Substitutions in a minibinder against a bacterial RelE/StbE toxin

The target is a bacterial RelE/StbE replicon stabilization toxin.

Target sequence: MSYELAFLDEALKEWRKLDSTMRDQFKAKLAERLENPNIPSARLHGAKERYKIKLRSAGYRLVYEVRDLELLVLVVAVGKRERNEIYKTAARRKAD

Starting binder sequence: QSEAFRRAEEALGGSDMPVPVGRAAIRAHRRLRRILRESRSPEVRAAARELFERRRTMSQEELDREIAELERRLAEE

A model of the two together, with the target as the first chain:
């Protein structure tokens, strides 16, 4: 059973602004998460279906939502962690 | 490397972006998965799987129309 990757339009625009090194790093981590996306230590506080991926050296974050019934890993937002703006941005975005 | 890694790399590397993008495409994906999960008809499930494979070559309108037809068949079960 494998999850498929999807993007909100807003998240894809943010993804396309990343340099290629950051995109490659996020791709590798996303590939790992597609095999097992419900990692407790990555879960966002207050959002049981949302998780983060961090690029520690770059200060970038990717927020994804897991839809187990639909077998989806949905990228909701990508951006710098500065003053938690990425998490505020993700919180305003609904998958519906 | 795992199959999931290879598929994720292929999806993110293509110029046409073969993964679902935007809420309409994601909703269509969810509708198809529901049909596969709930239908008791081998014929309806086979049609849904075929549509799932073909969806990347379809307009959103065409996809939604075919999904709606399968949903009508599901409701008649």

All structures and effects described here come from computation, not from experiment.

The first candidate is F5→Q/R55→S. Binder F5, in the first helix, has no steady contact with the target, while R55, in the third, forms a salt bridge with target E4. The pair comes out far behind the starting design in the prediction. No reliable bound arrangement emerges. Losing the bridge or weakening the binder's fold could be responsible, but the two changes cannot be separated.

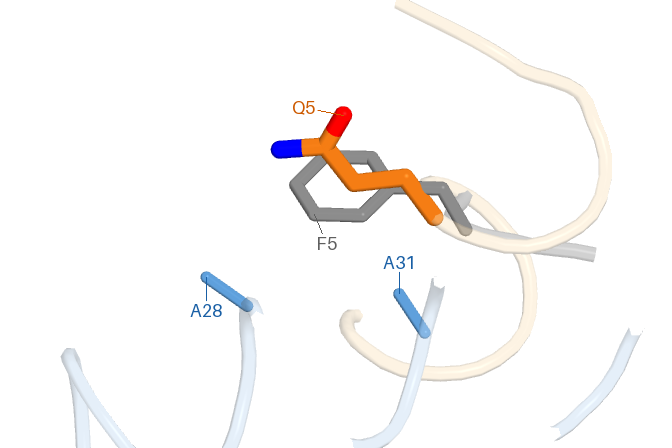
F5→Q near target A28 and A31, with the old side chain gray, the new one orange and target residues blue. Here and below, any dashes link polar atoms that lie close in one sampled model; the description keeps to bonds found in a majority of the models.

L12→Q replaces a leucine in the binder's first helix that rests against target F7 and W15. This candidate is predicted to bind worse. Its placement becomes uncertain, probably because a polar amide is a poor partner for that aromatic patch.

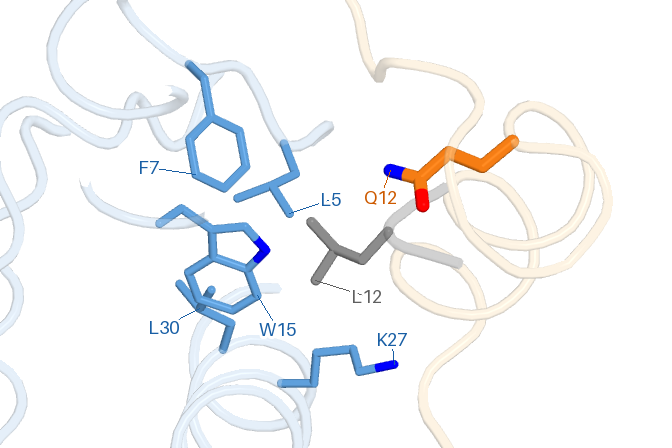
L12→Q laid onto the earlier pose, with target F7, W15 and K27.

F5→Y adds a hydroxyl to a binder ring that makes no lasting target contact. The substitution is predicted to be tolerated, without gain, and is not kept. Tyrosine likewise stays off the interface, although binder R33 loses its contact with target L71.

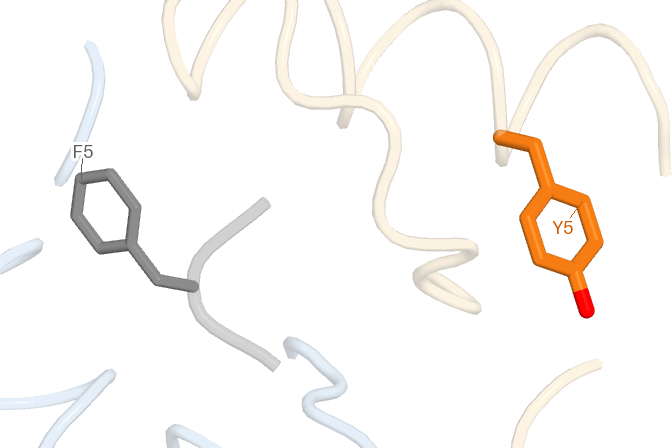
F5→Y with the old binder laid onto the new pose and no target residue close enough to draw.

G22→L alters the binder loop just before the second helix, where the glycine backbone hydrogen-bonds to the backbone of target F7. It is expected to hurt badly. The binder no longer settles in a defined position, suggesting that this close approach leaves no room for leucine.

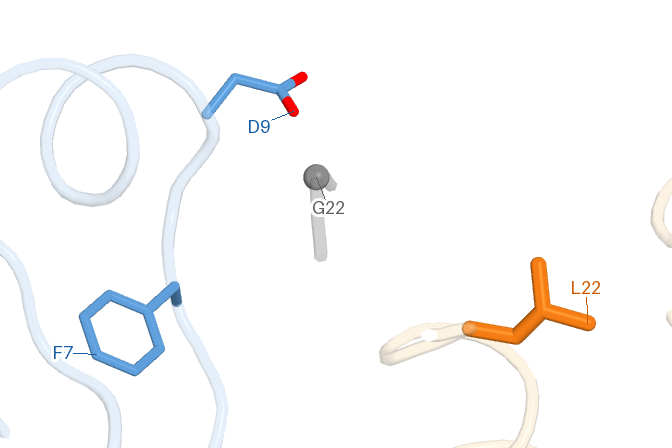
G22→L laid onto the earlier pose, with target F7 and D9.

G22→V puts a shorter, branched side chain on the same F7-bonded position. The prediction places it far behind. The binding mode is again unresolved, and valine may both crowd the target and resist a backbone shape that glycine adopts easily.

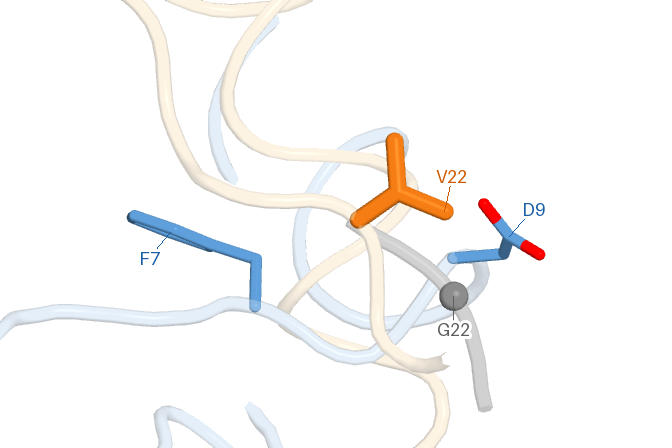
G22→V laid onto the earlier pose, with target F7 and D9.

In the binder's third helix, F52→Q replaces a ring that only grazes target E4. The prediction is essentially unchanged, and the starting sequence remains the working design. Glutamine makes no steady contact, so the original touch probably contributes little.

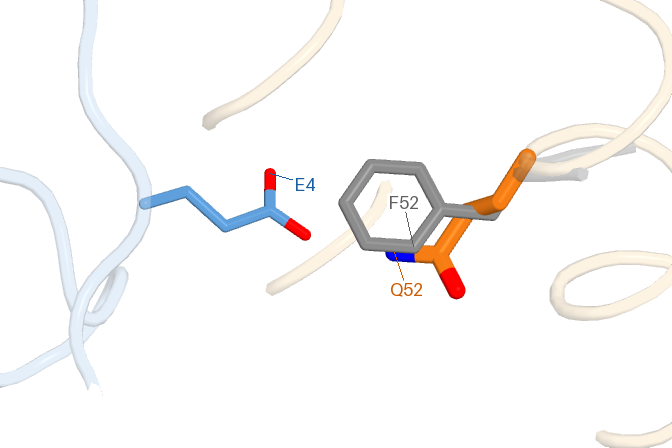
F52→Q beside target E4.

G22→A/R55→I changes both the glycine bonded to target F7 and the arginine paired with target E4. Together they are predicted to be severely damaging. No dependable complex is modelled. The earlier results at position 22 make alanine a suspect, but isoleucine also cannot form the salt bridge.

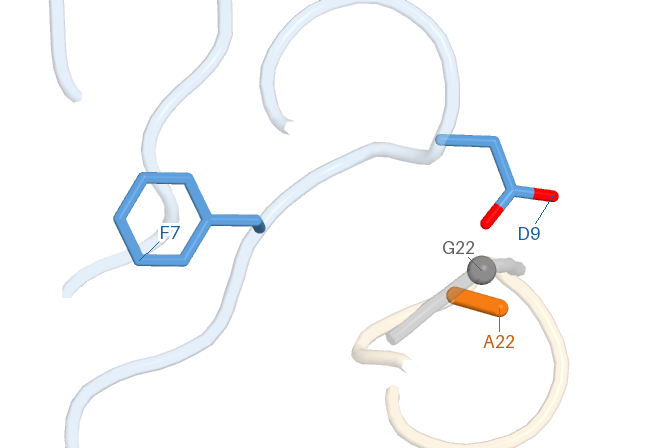
G22→A from the paired substitution, with target F7 and D9.

R27→M removes a charge from the binder's second helix, at a residue with no persistent target contact. The candidate is predicted to bind much worse. Its position on the target is uncertain, and the contacts do not explain why.

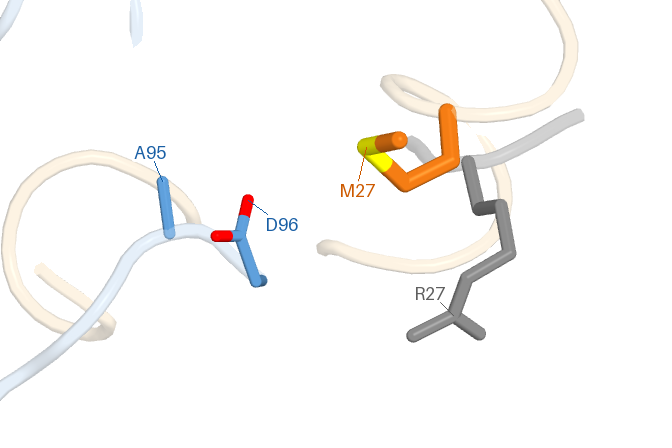
R27→M laid onto the earlier pose, with target A95 and D96.

L12→M/R55→Y exchanges the binder leucine lying against target F7 and W15, along with the salt-bridge partner of target E4. This combination comes out behind in the prediction. It lacks a convincing bound geometry. Methionine is hydrophobic but more flexible than leucine, and tyrosine has no positive charge, so either could contribute.

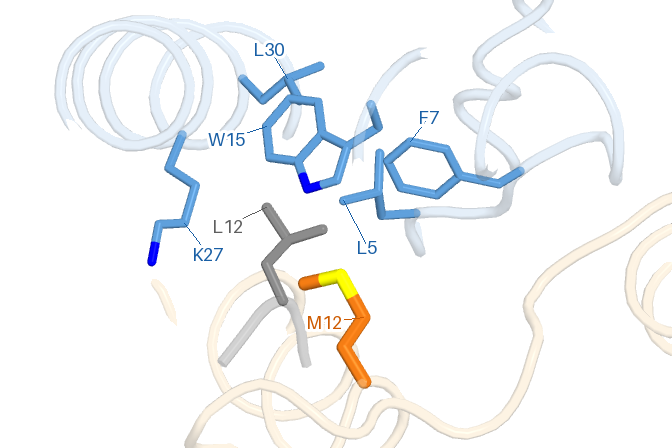
L12→M from the paired substitution, laid onto the earlier pose, with target F7, W15 and K27.

L12→E puts a negative charge in place of the binder leucine that meets target F7 and W15. Worse binding is predicted. The complex is poorly defined, plausibly because a carboxylate is costly to bury against aromatic rings.

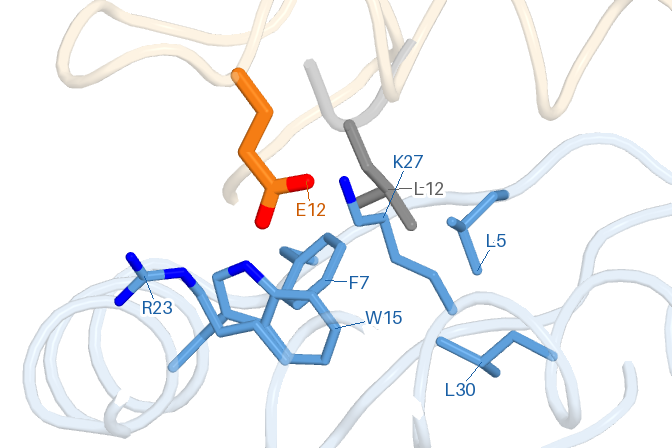
L12→E laid onto the earlier pose, with target F7, W15, R23 and K27.

L12→H offers target F7 and W15 a polar ring instead of their leucine contact. This substitution is expected to hurt. The binder again has no trustworthy placement. Taken together, the variants suggest that the patch favors leucine's shape and nonpolar surface.

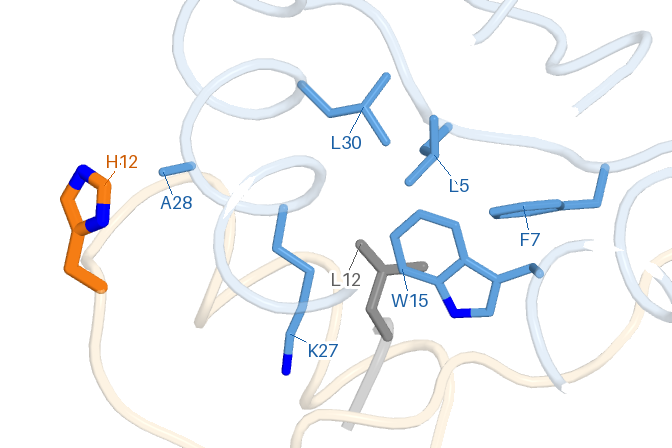
L12→H laid onto the earlier pose, with target F7, W15 and K27.

P20→A changes a binder loop proline that lies against target A6 and makes a backbone hydrogen bond with target F7. It comes out ahead in the prediction and becomes the working design. Alanine keeps the hydrogen bond but gives up the A6 contact. Removing the proline ring may let the loop align more comfortably with the target's strand.

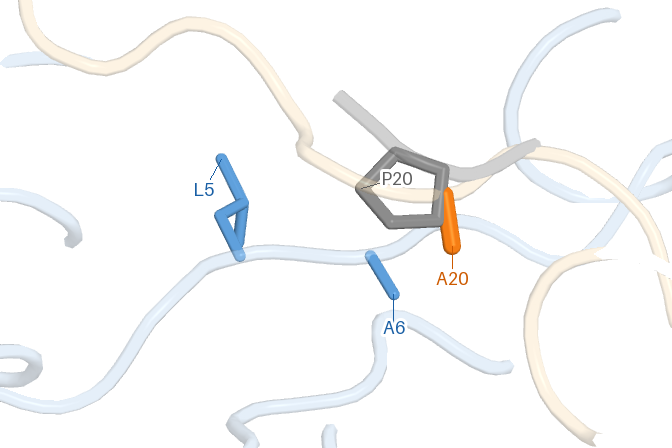
P20→A beside target L5 and A6.

A20→G strips the methyl group from that new alanine, whose backbone bonds to target F7. The candidate is predicted to bind worse, so alanine stays. Yet glycine retains the bond and adds one to target L5, binder P18 gains a backbone bond to target L5 and contact with target E4, and binder H29 gains side contact with target E70. These gains do not explain the result. Perhaps glycine leaves the loop too flexible, with alanine a useful middle ground between it and proline.

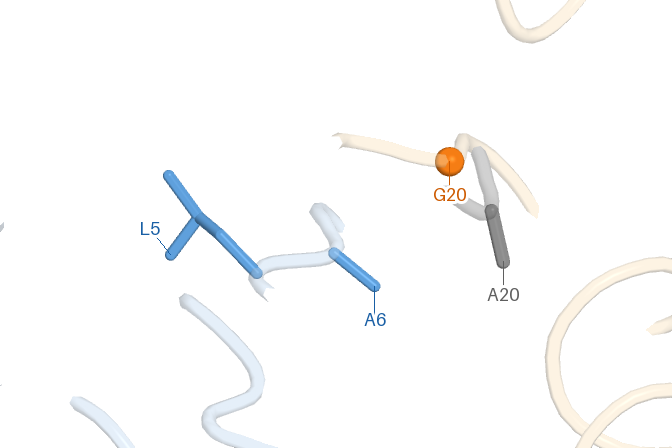
A20→G beside target L5 and A6.

V19→L lengthens a binder loop residue that, in the working design, touches target E4 and hydrogen-bonds to the backbone of target L5. The change is predicted to be damaging. Leucine only brushes E4 and L5, and the hydrogen bond is gone. Valine's branching near the backbone favors extended shapes, which may suit pairing with a strand.

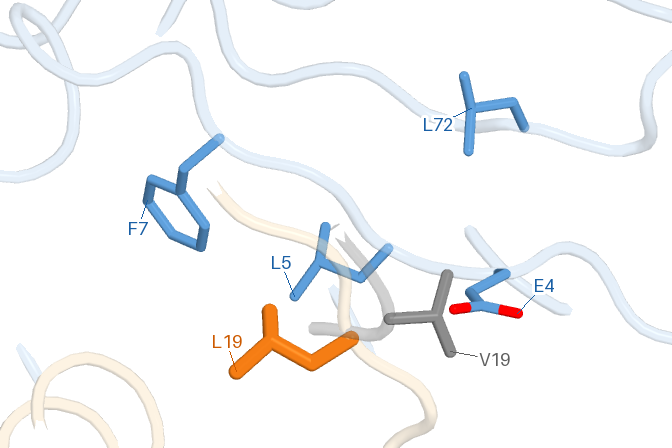
V19→L with target E4, L5, F7 and L72.

G22→A, now on its own, adds just a methyl group where the binder's backbone bonds to target F7. It falls far behind the working design in the prediction. No clear binding mode remains. Since alanine, valine and leucine all fare badly, the site probably requires glycine's small size or backbone freedom.

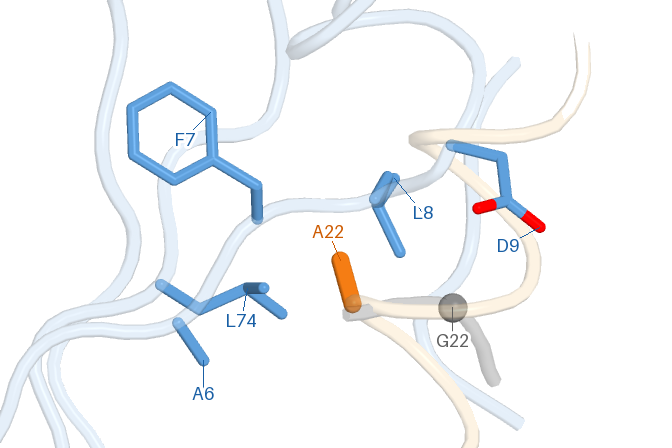
G22→A laid onto the earlier pose, with target A6, F7, L8, D9 and L74.

P18→L/R45→E combines a change to a binder loop proline touching target F7 with a charge reversal in the third helix, where R45 has no regular target contact. The pair is predicted to be advantageous, and both substitutions enter the working design. L18 keeps the F7 contact, E45 remains off the interface, and binder M17 gains a backbone hydrogen bond with target L5. A loop freed from proline may pair better with the strand, but neither substitution can be credited alone.

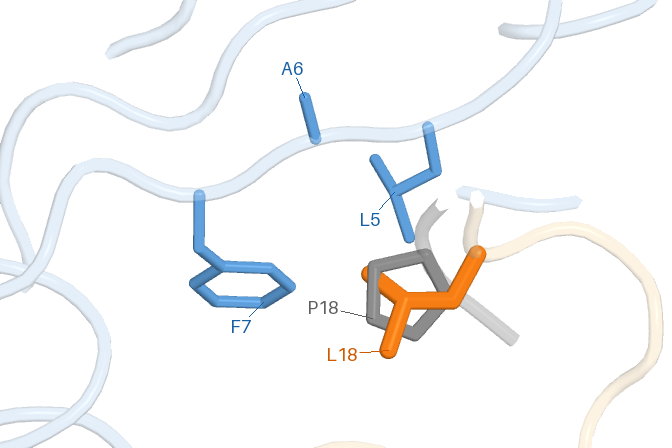
P18→L from the paired substitution, with target L5, A6 and F7.

H29→Y enlarges a ring in the binder's second helix that lies against target L72 and hydrogen-bonds to the backbone of target E70. It is predicted to bind better and is carried forward. Tyrosine keeps the L72 contact without the hydrogen bond, while binder L12 gains contact with target F7 and binder R30 with target R67. Binder R33 loses its salt bridge to target E4, its bond to the target E70 backbone and its contact with target L71. A broader, less polar ring may cover L72 well enough to outweigh these losses.

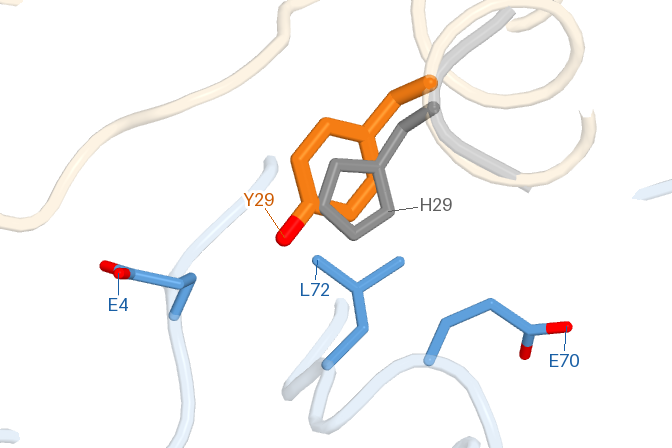
H29→Y with target E4, E70 and L72.

I26→T places a smaller, polar residue where the binder's second helix meets target A6 and L74. The predicted effect is neutral, and isoleucine stays. Threonine still reaches L74, perhaps through its methyl group, but the A6 contact disappears, as does that between binder L18 and target F7.

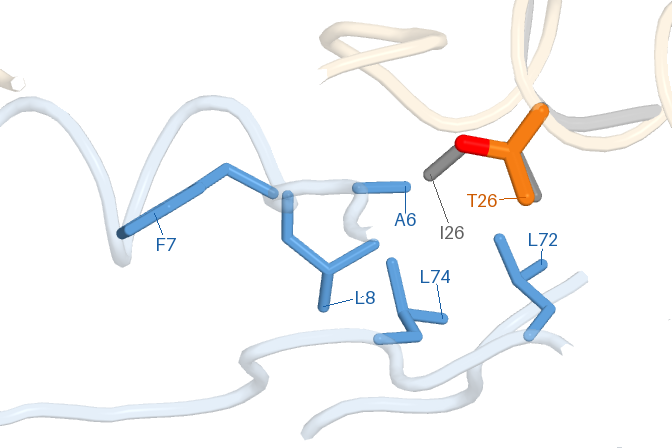
I26→T with target A6, F7, L8, L72 and L74.

V19→A/Y29→D shrinks the binder valine that contacts target E4 and bonds to target L5, and replaces the tyrosine covering target L72. The combination is expected to hurt greatly and is not kept. The binder cannot be placed with confidence. Alanine may weaken strand pairing, and aspartate brings negative charge to a leucine near target E4 and E70, but their shares are unknown.

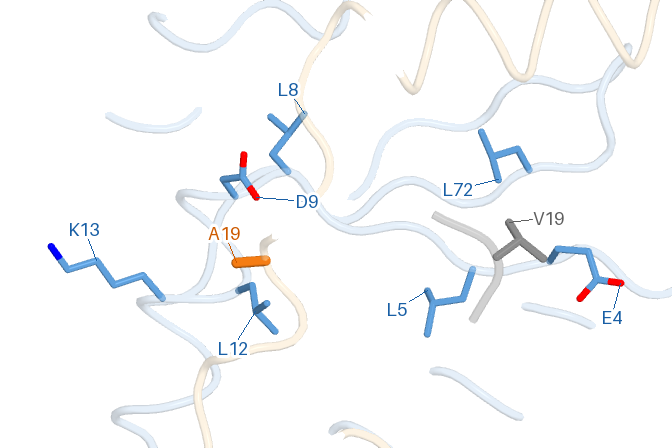
V19→A from the paired substitution, laid onto the earlier pose, with target E4, L5 and L72.

The best design carries P18→L/P20→A/H29→Y/R45→E. It is predicted to bind far better than the start, with a confidently modelled interface.

Final binder sequence: QSEAFRRAEEALGGSDMLVAVGRAAIRAYRRLRRILRESRSPEVEAAARELFERRRTMSQEELDREIAELERRLAEE

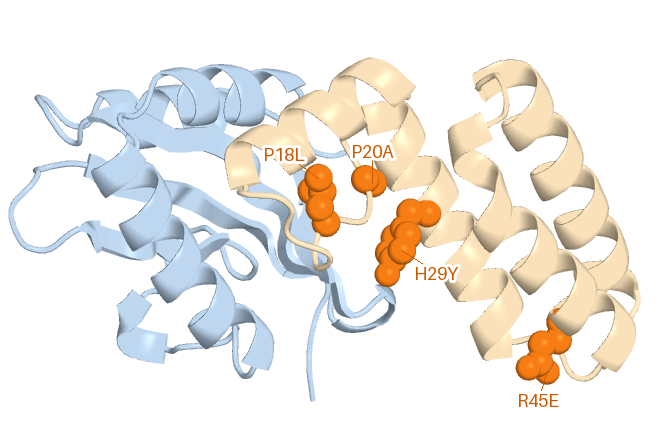
The final complex, with the target pale blue, the binder pale orange and side chains that differ from the start as orange spheres.

The predictions favor a binder loop that pairs with the target's strand, with M17 and V19 bonding to the backbone of target L5, and A20 and G22 to that of target F7. Position 22 needs glycine, position 20 prefers alanine to proline or glycine, and position 19 prefers valine to leucine. Leucine at 18 has support only together with E45.

Around this loop, the predictions favor nonpolar contacts: binder L12 against target F7 and W15, and binder Y29 against target L72. Binder I26 covers target A6 and L74, though threonine is tolerated. Binder R23 and R30 form modelled salt bridges with target E10 and E70, but neither is tested by substitution. The changes to avoid are any side chain at 22, polar residues at 12 and methionine in place of R27. R55 is also worth keeping as a precaution, since every candidate replacing it falls behind in the prediction, though always alongside another substitution.